# Side-chain recognition between a minibinder and a TrpR-like protein

The target is the TrpR-like protein YerC/YecD from Eubacteriales.

Target sequence: MEENRAETKSLEFLYDAILSLETRDECAKFMEDLCTSLELKSLSQRMLVAKMLSEKKIYNNIVASTGASTATISRVNRTLNSKYSGEGYRIVFERLKDITTDDIAGINTGAEGDK

Starting binder sequence: SDIDNMSKEELVQEIEDVIDKDIDLIPDEALEAIITILVAQGGKSPDILQVARDFGKYSEAQVDAAFATAIAELEKAGNPTARILIRILRKLAQ

This is the structural model for those sequences.
């Protein structure tokens, strides 16, 4: 019980840290410090998979664009479509529906884009 | 659950339910094999239907290999969810 409150406070601090970031460069610096390179690559891949699934792309296209395994795509697909989850993706994708300047091409490089 | 008394359709649904509940306890290699099995056995979840549409049918050899792979990888994982899935998969493979 008390440990759950401490974990909630720790997560809230992380959320507040993320909310304090104001530029793509700041996000890149923070996420690169916080995550291992493999963790960051995995998160980036999941975001692209989720975006492509929300756009109703087929699995073959998602594999070609992201390199994700069928298991990864299905994990994301179940999160996106569950009645118990997926709201975070829906919030972000609604806000980003018209803001796609650096398209899906090149995301497999893993390089940070310019601001 | 009463795995020994389940029909084939009930076993498929039980796999789906276990996956939905405990997906983070399932290794990627096992999950990929289980997806193949669920496609072959007519699973109804949206992701399974999508895989069926995009990749079509799996051969009997691919399905047999998927059963072997799923069980081997779940044995390596060793968690309680993995053990439940092994029991279901063995029953389904009969």
């Amino acid at each position: 019980m008390e440990e759950n409150r401490a974990e909630t406070k720790s997560l809230e601090f992380l959320y507040d840290a993320i909310l304090s970031l104001e530029t793509r460069d700041e996000c890149a610096k923070f996420m690169e410090d916080l995550c291992t390179s493999l963790e960051l690559k995995s998160l980036s891949q999941r975001m692209l998979v989720a975006k492509m699934l929300s756009e109703k792309k087929i699995y073959n296209n998602i594999v070609a664009s992201t390199g994700a395994s069928t298991a990864t795509i299905s994990r994301v697909n179940r999160t996106l479509n569950s009645k118990y989850s997926g709201e975070g993706y829906r919030i972000v994708f609604e806000r980003l529906k018209d803001i796609t300047t650096d398209d899906i091409a090149g995301i497999n490089t893993g390089a940070e884009g310019d601001k | 659950s009463d795995i020994d008394n389940m029909s084939k359709e009930e076993l498929v649904q039980e796999i789906e339910d276990v996956i939905d509940k405990d997906i983070d306890l399932i290794p990627d290699e096992a999950l990929e094999a289980i997806i193949t099995i669920l496609v072959a056995q007519g699973g109804k979840s949206p992701d399974i239907l999508q895989v069926a549409r995009d990749f079509g049918k799996y051969s009997e050899a691919q399905v047999d290999a998927a059963f072997a792979t799923a069980i081997a990888e779940l044995e390596k994982a060793g968690n309680p969810t993995a053990r439940i899935l092994i029991r279901i998969l063995r029953k389904l493979a009969q």

All structures and outcomes here were computed, so each verdict is a prediction that no experiment has checked.

## Helix contacts with target R75 and R78

Trial 1 made D28E+S45H+D47H in the binder, together with F55M. D28 had formed a salt bridge with target R75, and D47 with target R78; S45 had grazed target R78, and F55 target Y59 and N60. The calculation disfavored the set. No reliable pose emerged, and removing the charge at position 47 was one possible cause.

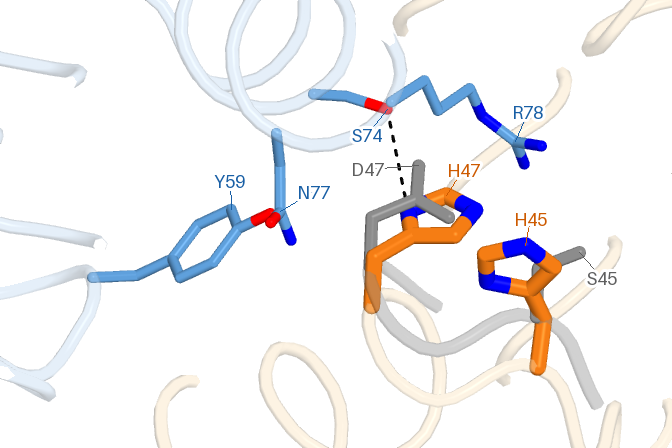
Binder mutations D47H and S45H near target Y59, S74, N77 and R78, with old side chains gray, new ones orange and target residues blue. These views use one predicted model apiece and draw its polar contacts as dashes; the text counts only contacts that most of the models share.

Trial 2 applied I19K+I34L+Q41N+I84R to the starting design. Only I19, in helix 1, had touched the target steadily, resting against its R78. The variant was inferior by the score. Its placement was uncertain; lysine may have repelled the arginine, though the other mutations could have disturbed the fold.

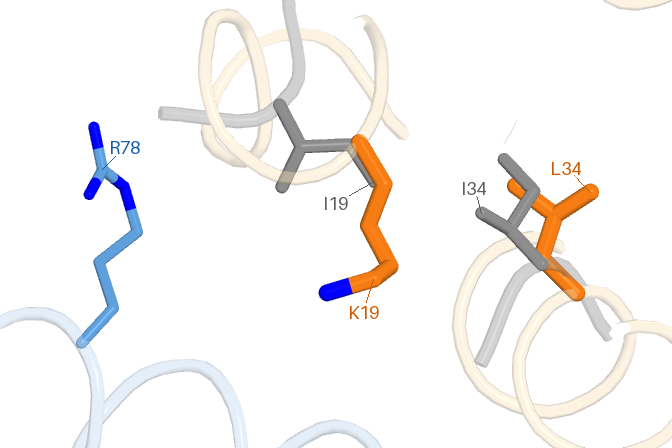
I19K and I34L with target R78.

Trial 3 tested L31E alone, replacing a helix 2 leucine that lay against target A71 and R75. This was expected to hurt greatly. The binder had no dependable pose, suggesting that the site needed nonpolar bulk more than another charge near the arginine.

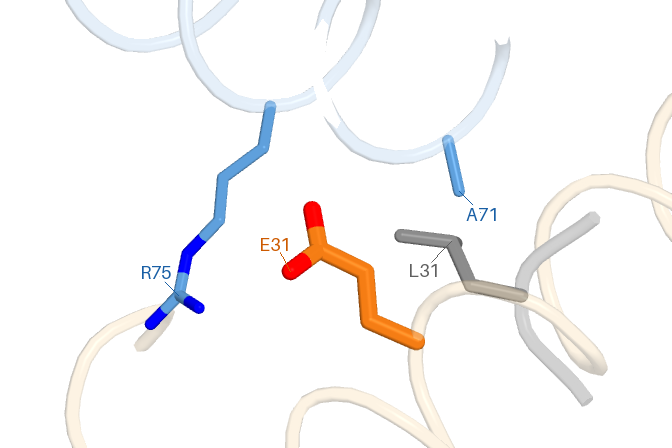
L31E beside target A71 and R75.

## The flanks at target A71 and Y84

Trial 4 combined K21R+E32V. K21 in helix 1 had lacked a steady partner, while E32 in helix 2 had leaned on target A71. The calculation strongly favored the pair, which became the template, the design on which later trials built. V32 covered target T70 and A71, R21 brushed target Y84, and binder Q50 gained a hydrogen bond to target N77. Valine plausibly suited the small methyl-bearing residues better than a carboxylate, although neither mutation was tested alone.

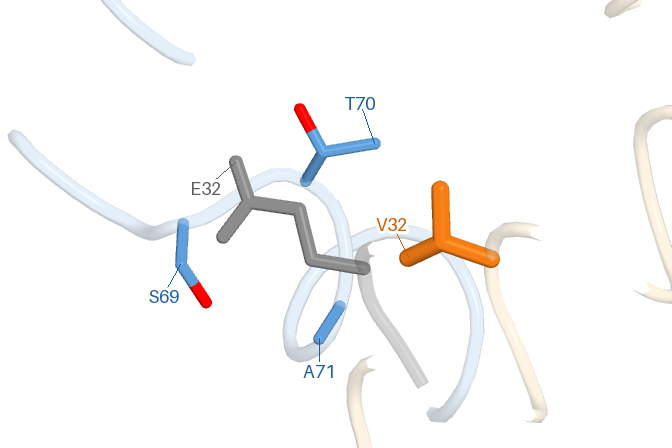
E32V beside target S69, T70 and A71.

In trial 5, D20V+P27V replaced a helix 1 aspartate that paired with target R78 and touched target S82 and Y84, along with a loop proline that skimmed target R75. The result was far inferior by the score. No trustworthy pose remained, perhaps because the binder lost a polar anchor, a rigid loop residue, or both.

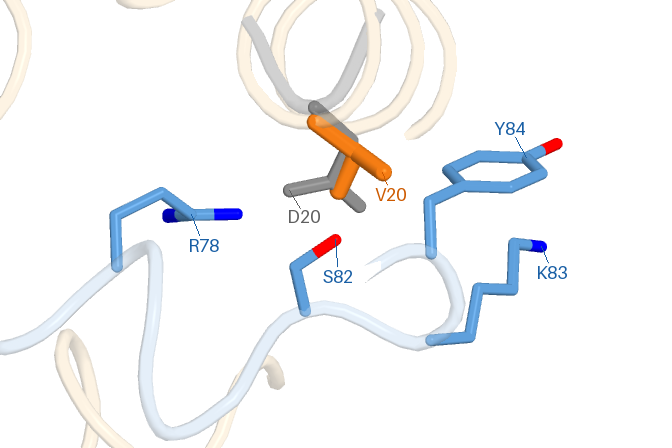
D20V, laid onto the template's pose, near target R78, S82, K83 and Y84.

## Polar contacts around target N77 and R78

Trial 6 introduced I23Y+D47E. I23 had lain across target R75 and R78, its backbone hydrogen-bonded to the former; D47 in helix 3 had touched target N77 and paired with target R78. The pair was strongly disfavored. Yet Y23 kept the backbone bond and reached target T79, and E47 kept the salt bridge while bonding to target Y59 and S74. The extra hydrogen bonds apparently did not repay the lost packing of position 23 on the arginines and of V32 on target T70.

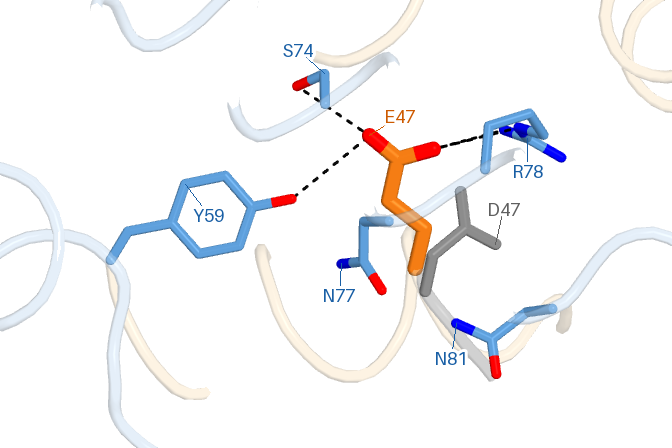
D47E among target Y59, S74, N77, R78 and N81.

Trial 7 shortened a helix 1 side chain with E16D, where the glutamate had formed a salt bridge with target R78. The mutation was expected to help and joined the template. D16 retained the bridge and added a backbone hydrogen bond to the same arginine, while binder D20 gained a bond to target S82. The shorter acid probably let the helix sit closer.

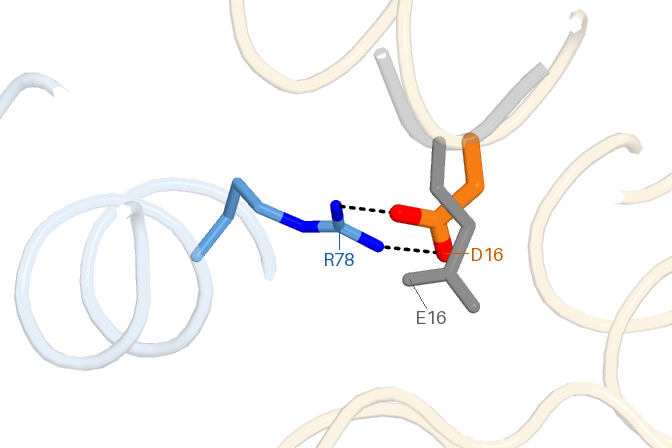
E16D with target R78.

Trial 8 tried I26M+V32F. The backbone of loop residue I26 had bonded to target R75, and V32 had covered target T70 and A71. The calculation disfavored this variant. Both new residues kept the same partners, so the contacts did not explain the decline.

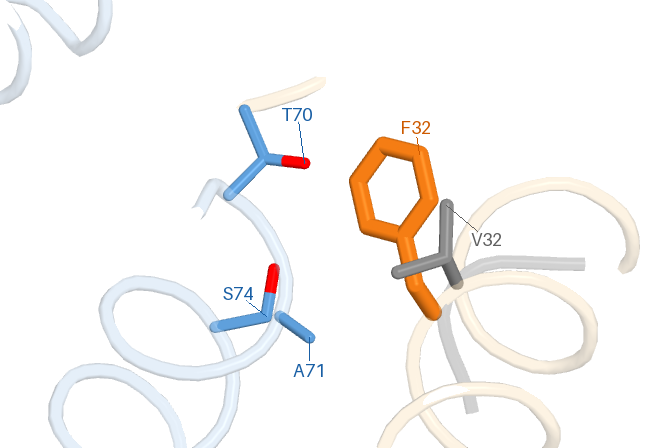
V32F near target T70, A71 and S74.

Trial 9 paired D16E+Q50E. D16 had held target R78 in two ways, while Q50 in helix 3 had touched target Y59 and bonded to target N77 and the backbone of target K57. The changes were expected to hurt. E16 kept only its salt bridge, E50 kept only the bond to target N77, and binder D20 lost its bond to target S82. Besides undoing trial 7, the pair removed an amide donor that a backbone carbonyl may have needed.

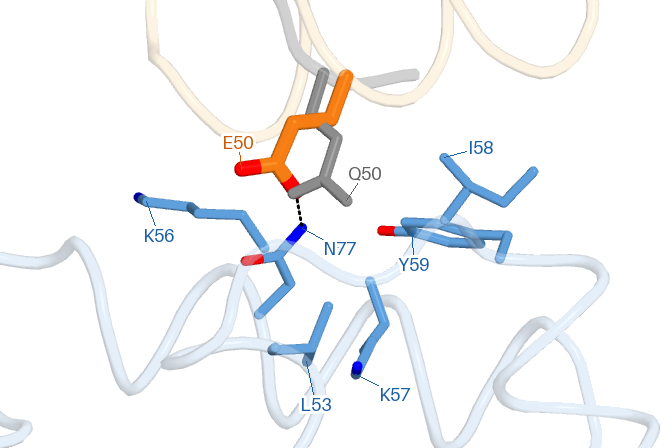
Q50E near target K57, I58, Y59 and N77.

## The surface along target S74, R75 and R78

Trial 10 made I19N+L31F+F55L+K57P. I19 had rested on target R78, L31 on target R75 and F55 on target Y59; the binder's K57, in a loop, had no regular partner. The set was superior by the score, and all four entered the template. N19 hydrogen-bonded to target R78, F31 spread across target S74, R75 and R78, L55 stayed on target Y59, and P57 remained out of contact. Binder D20 exchanged its salt bridge for a bond to the backbone of target K83, D17 bonded to target Y84, and I48 met target R78. An aromatic ring and an amide both complement arginine, but no single mutation could be credited.

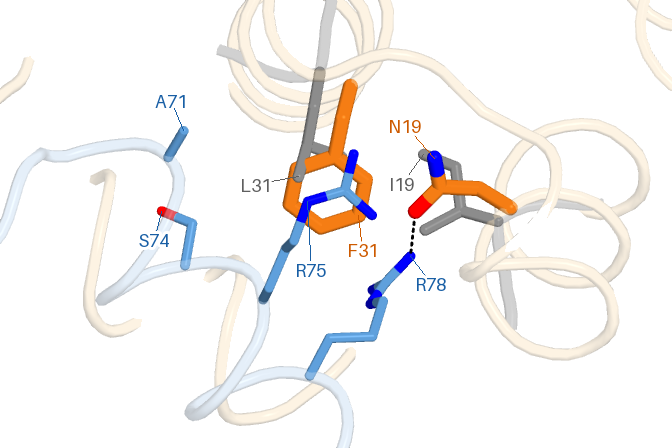
L31F and I19N with target A71, S74, R75 and R78.

Trial 11 brought in S45N+D47N. Loop residue S45 had only grazed target R78, whereas D47 had paired with it and touched target N77 and N81. The variant was inferior by the score. N45 still grazed the arginine, and N47 kept its neighbors but lacked the salt bridge. Binder D16 lost its backbone bond and I48 its packing. Since asparagine resembles aspartate in shape, the missing charge was the likely cause.

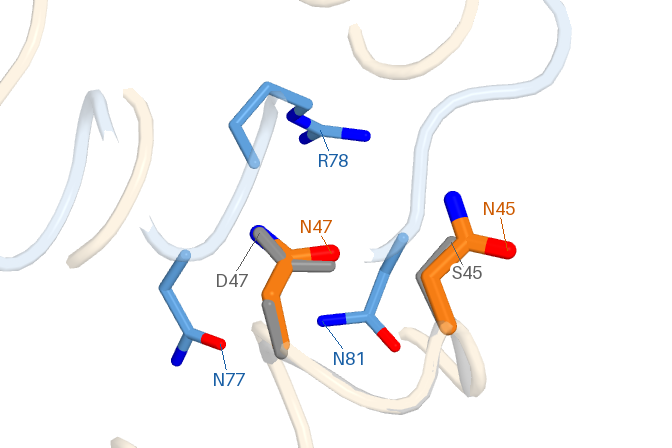
D47N and S45N near target N77, R78 and N81.

In trial 12, R21L+I48R altered residues that had lain against target Y84 and R78, respectively. The calculation disfavored them heavily. The complex could not be placed reliably, possibly because R48 put a positive charge against the target's arginine.

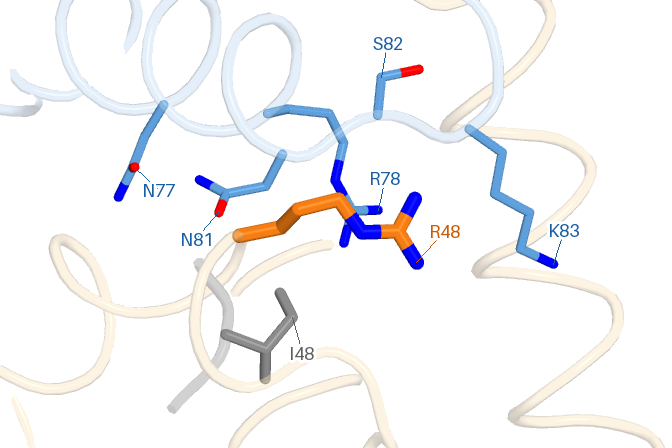
I48R, laid onto the template's pose, near target N77, R78, N81, S82 and K83.

Trial 13 examined F31E+D47E, changing the ring that spanned target S74, R75 and R78 and the aspartate paired with target R78. This was expected to hurt severely. E31 made only glancing contact with the arginines, E47 kept the bridge but left target N81, and binder D16, D17 and D20 each lost a hydrogen bond. As in trial 3, glutamate seemed a poor substitute for a nonpolar surface at position 31, though E47 may have contributed.

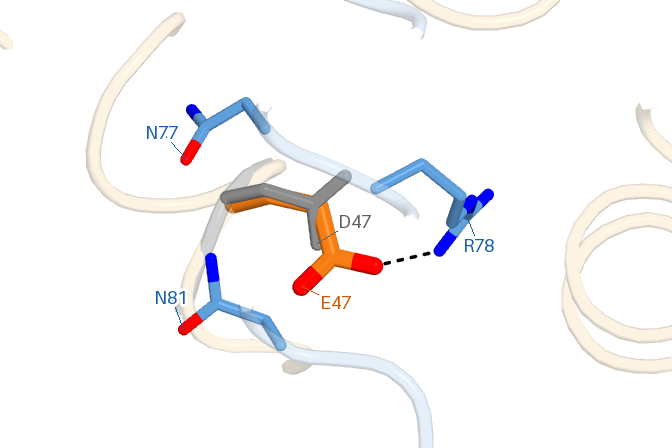
D47E beside target N77, R78 and N81.

## The rim at target T72, Y84 and Y59

Trial 14 tested D28Y, at a helix 2 position that had touched target A71 and formed a salt bridge with target R75. The score was essentially unchanged, and the template kept D28. Y28 stayed on target A71 and bonded to target T72, while binder D24 took over the bridge and I26 lost its backbone bond. Gains and losses appeared to cancel.

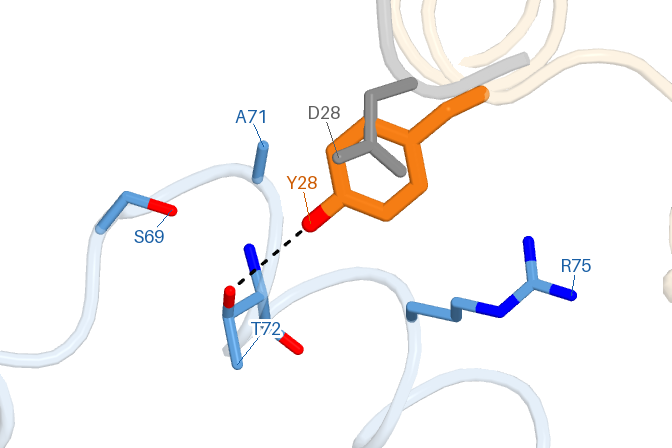
D28Y among target S69, A71, T72 and R75.

Trial 15 made D20I alone. The aspartate had touched target R78, S82 and Y84, bonding to the serine and to the backbone of target K83. The mutation was disfavored. I20 touched only target R78, binder D17 and R21 both lost hold of target Y84, and D16 lost its backbone bond. Like valine in trial 5, isoleucine could not accept the hydrogen bonds that seemed to secure this target loop.

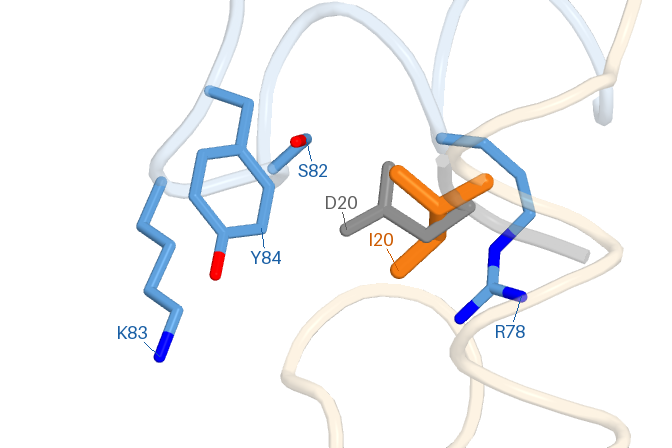
D20I near target R78, S82, K83 and Y84.

Trial 16 combined D16E+R21E+F31L+L49E. D16 had gripped target R78, R21 had rested on target Y84, and F31 had spanned target S74, R75 and R78; L49 in helix 3 had no steady partner. The set was expected to hurt. E16 scarcely reached the arginine, L31 touched only target R75, and neither E21 nor E49 engaged the target. Binder D17 and N19 also lost hydrogen bonds, so the cost was probably shared.

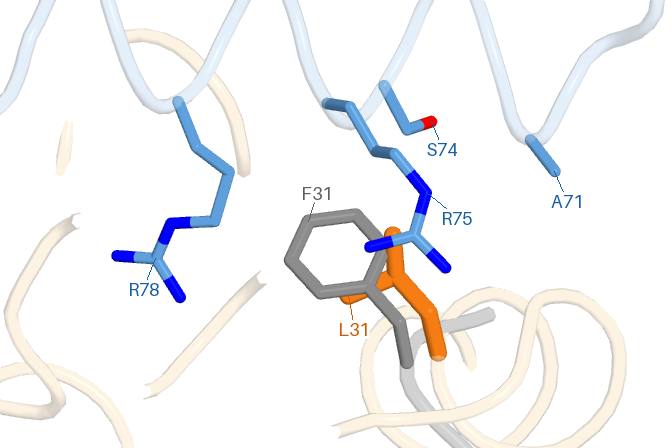
F31L with target A71, S74, R75 and R78.

Trial 17 applied R21L+V51I, at residues that had lain on target Y84 and Y59, respectively. The pair was inferior by the score. Both replacements kept their partners, but binder D17 lost its bond to target Y84 and D54 its packing on target Y59. The substitutions may have displaced these neighbors.

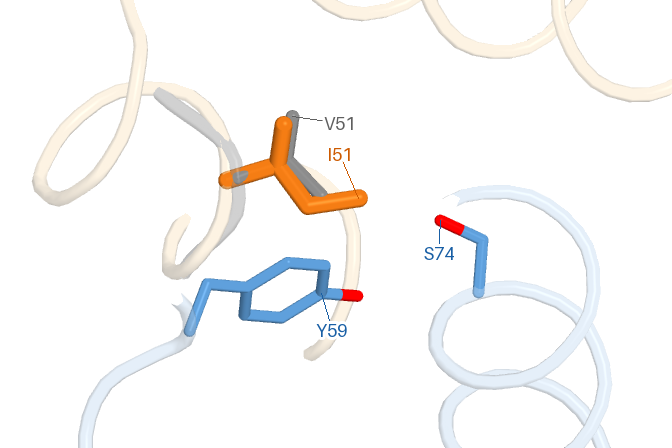
V51I beside target Y59 and S74.

## The assembled interface

The best design was the template from trial 10, carrying E16D+I19N+K21R+L31F+E32V+F55L+K57P. It was far superior to the start by the score, and its interface was predicted with confidence.

Final binder sequence: SDIDNMSKEELVQEIDDVNDRDIDLIPDEAFVAIITILVAQGGKSPDILQVARDLGPYSEAQVDAAFATAIAELEKAGNPTARILIRILRKLAQ

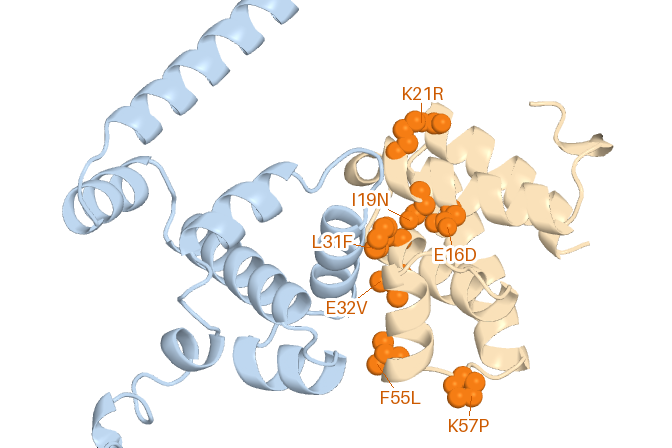
The final complex, with the target pale blue, the binder pale orange and side chains that differ from the start as orange spheres.

The predictions favored a binder that surrounded target R78 with short acids at positions 16 and 47, an amide at 19, and nonpolar side chains at 23, 31 and 48, with phenylalanine at 31 also covering target S74 and R75. The binder's backbone at 23 and 26 held target R75, while position 28 tolerated aspartate or tyrosine. At the edges, the favored design placed a small hydrophobic residue at 32 against target A71, and D17, D20 and R21 against the target's S82–Y84 loop. Its Q50, V51, D54 and L55 gathered around target Y59.

Single mutations argued most directly for aspartate at 16 and against glutamate at 31 or isoleucine at 20. Combined mutations also suggested avoiding positive charges beside target R78, any replacement of binder D47, and larger side chains at 23 or 32.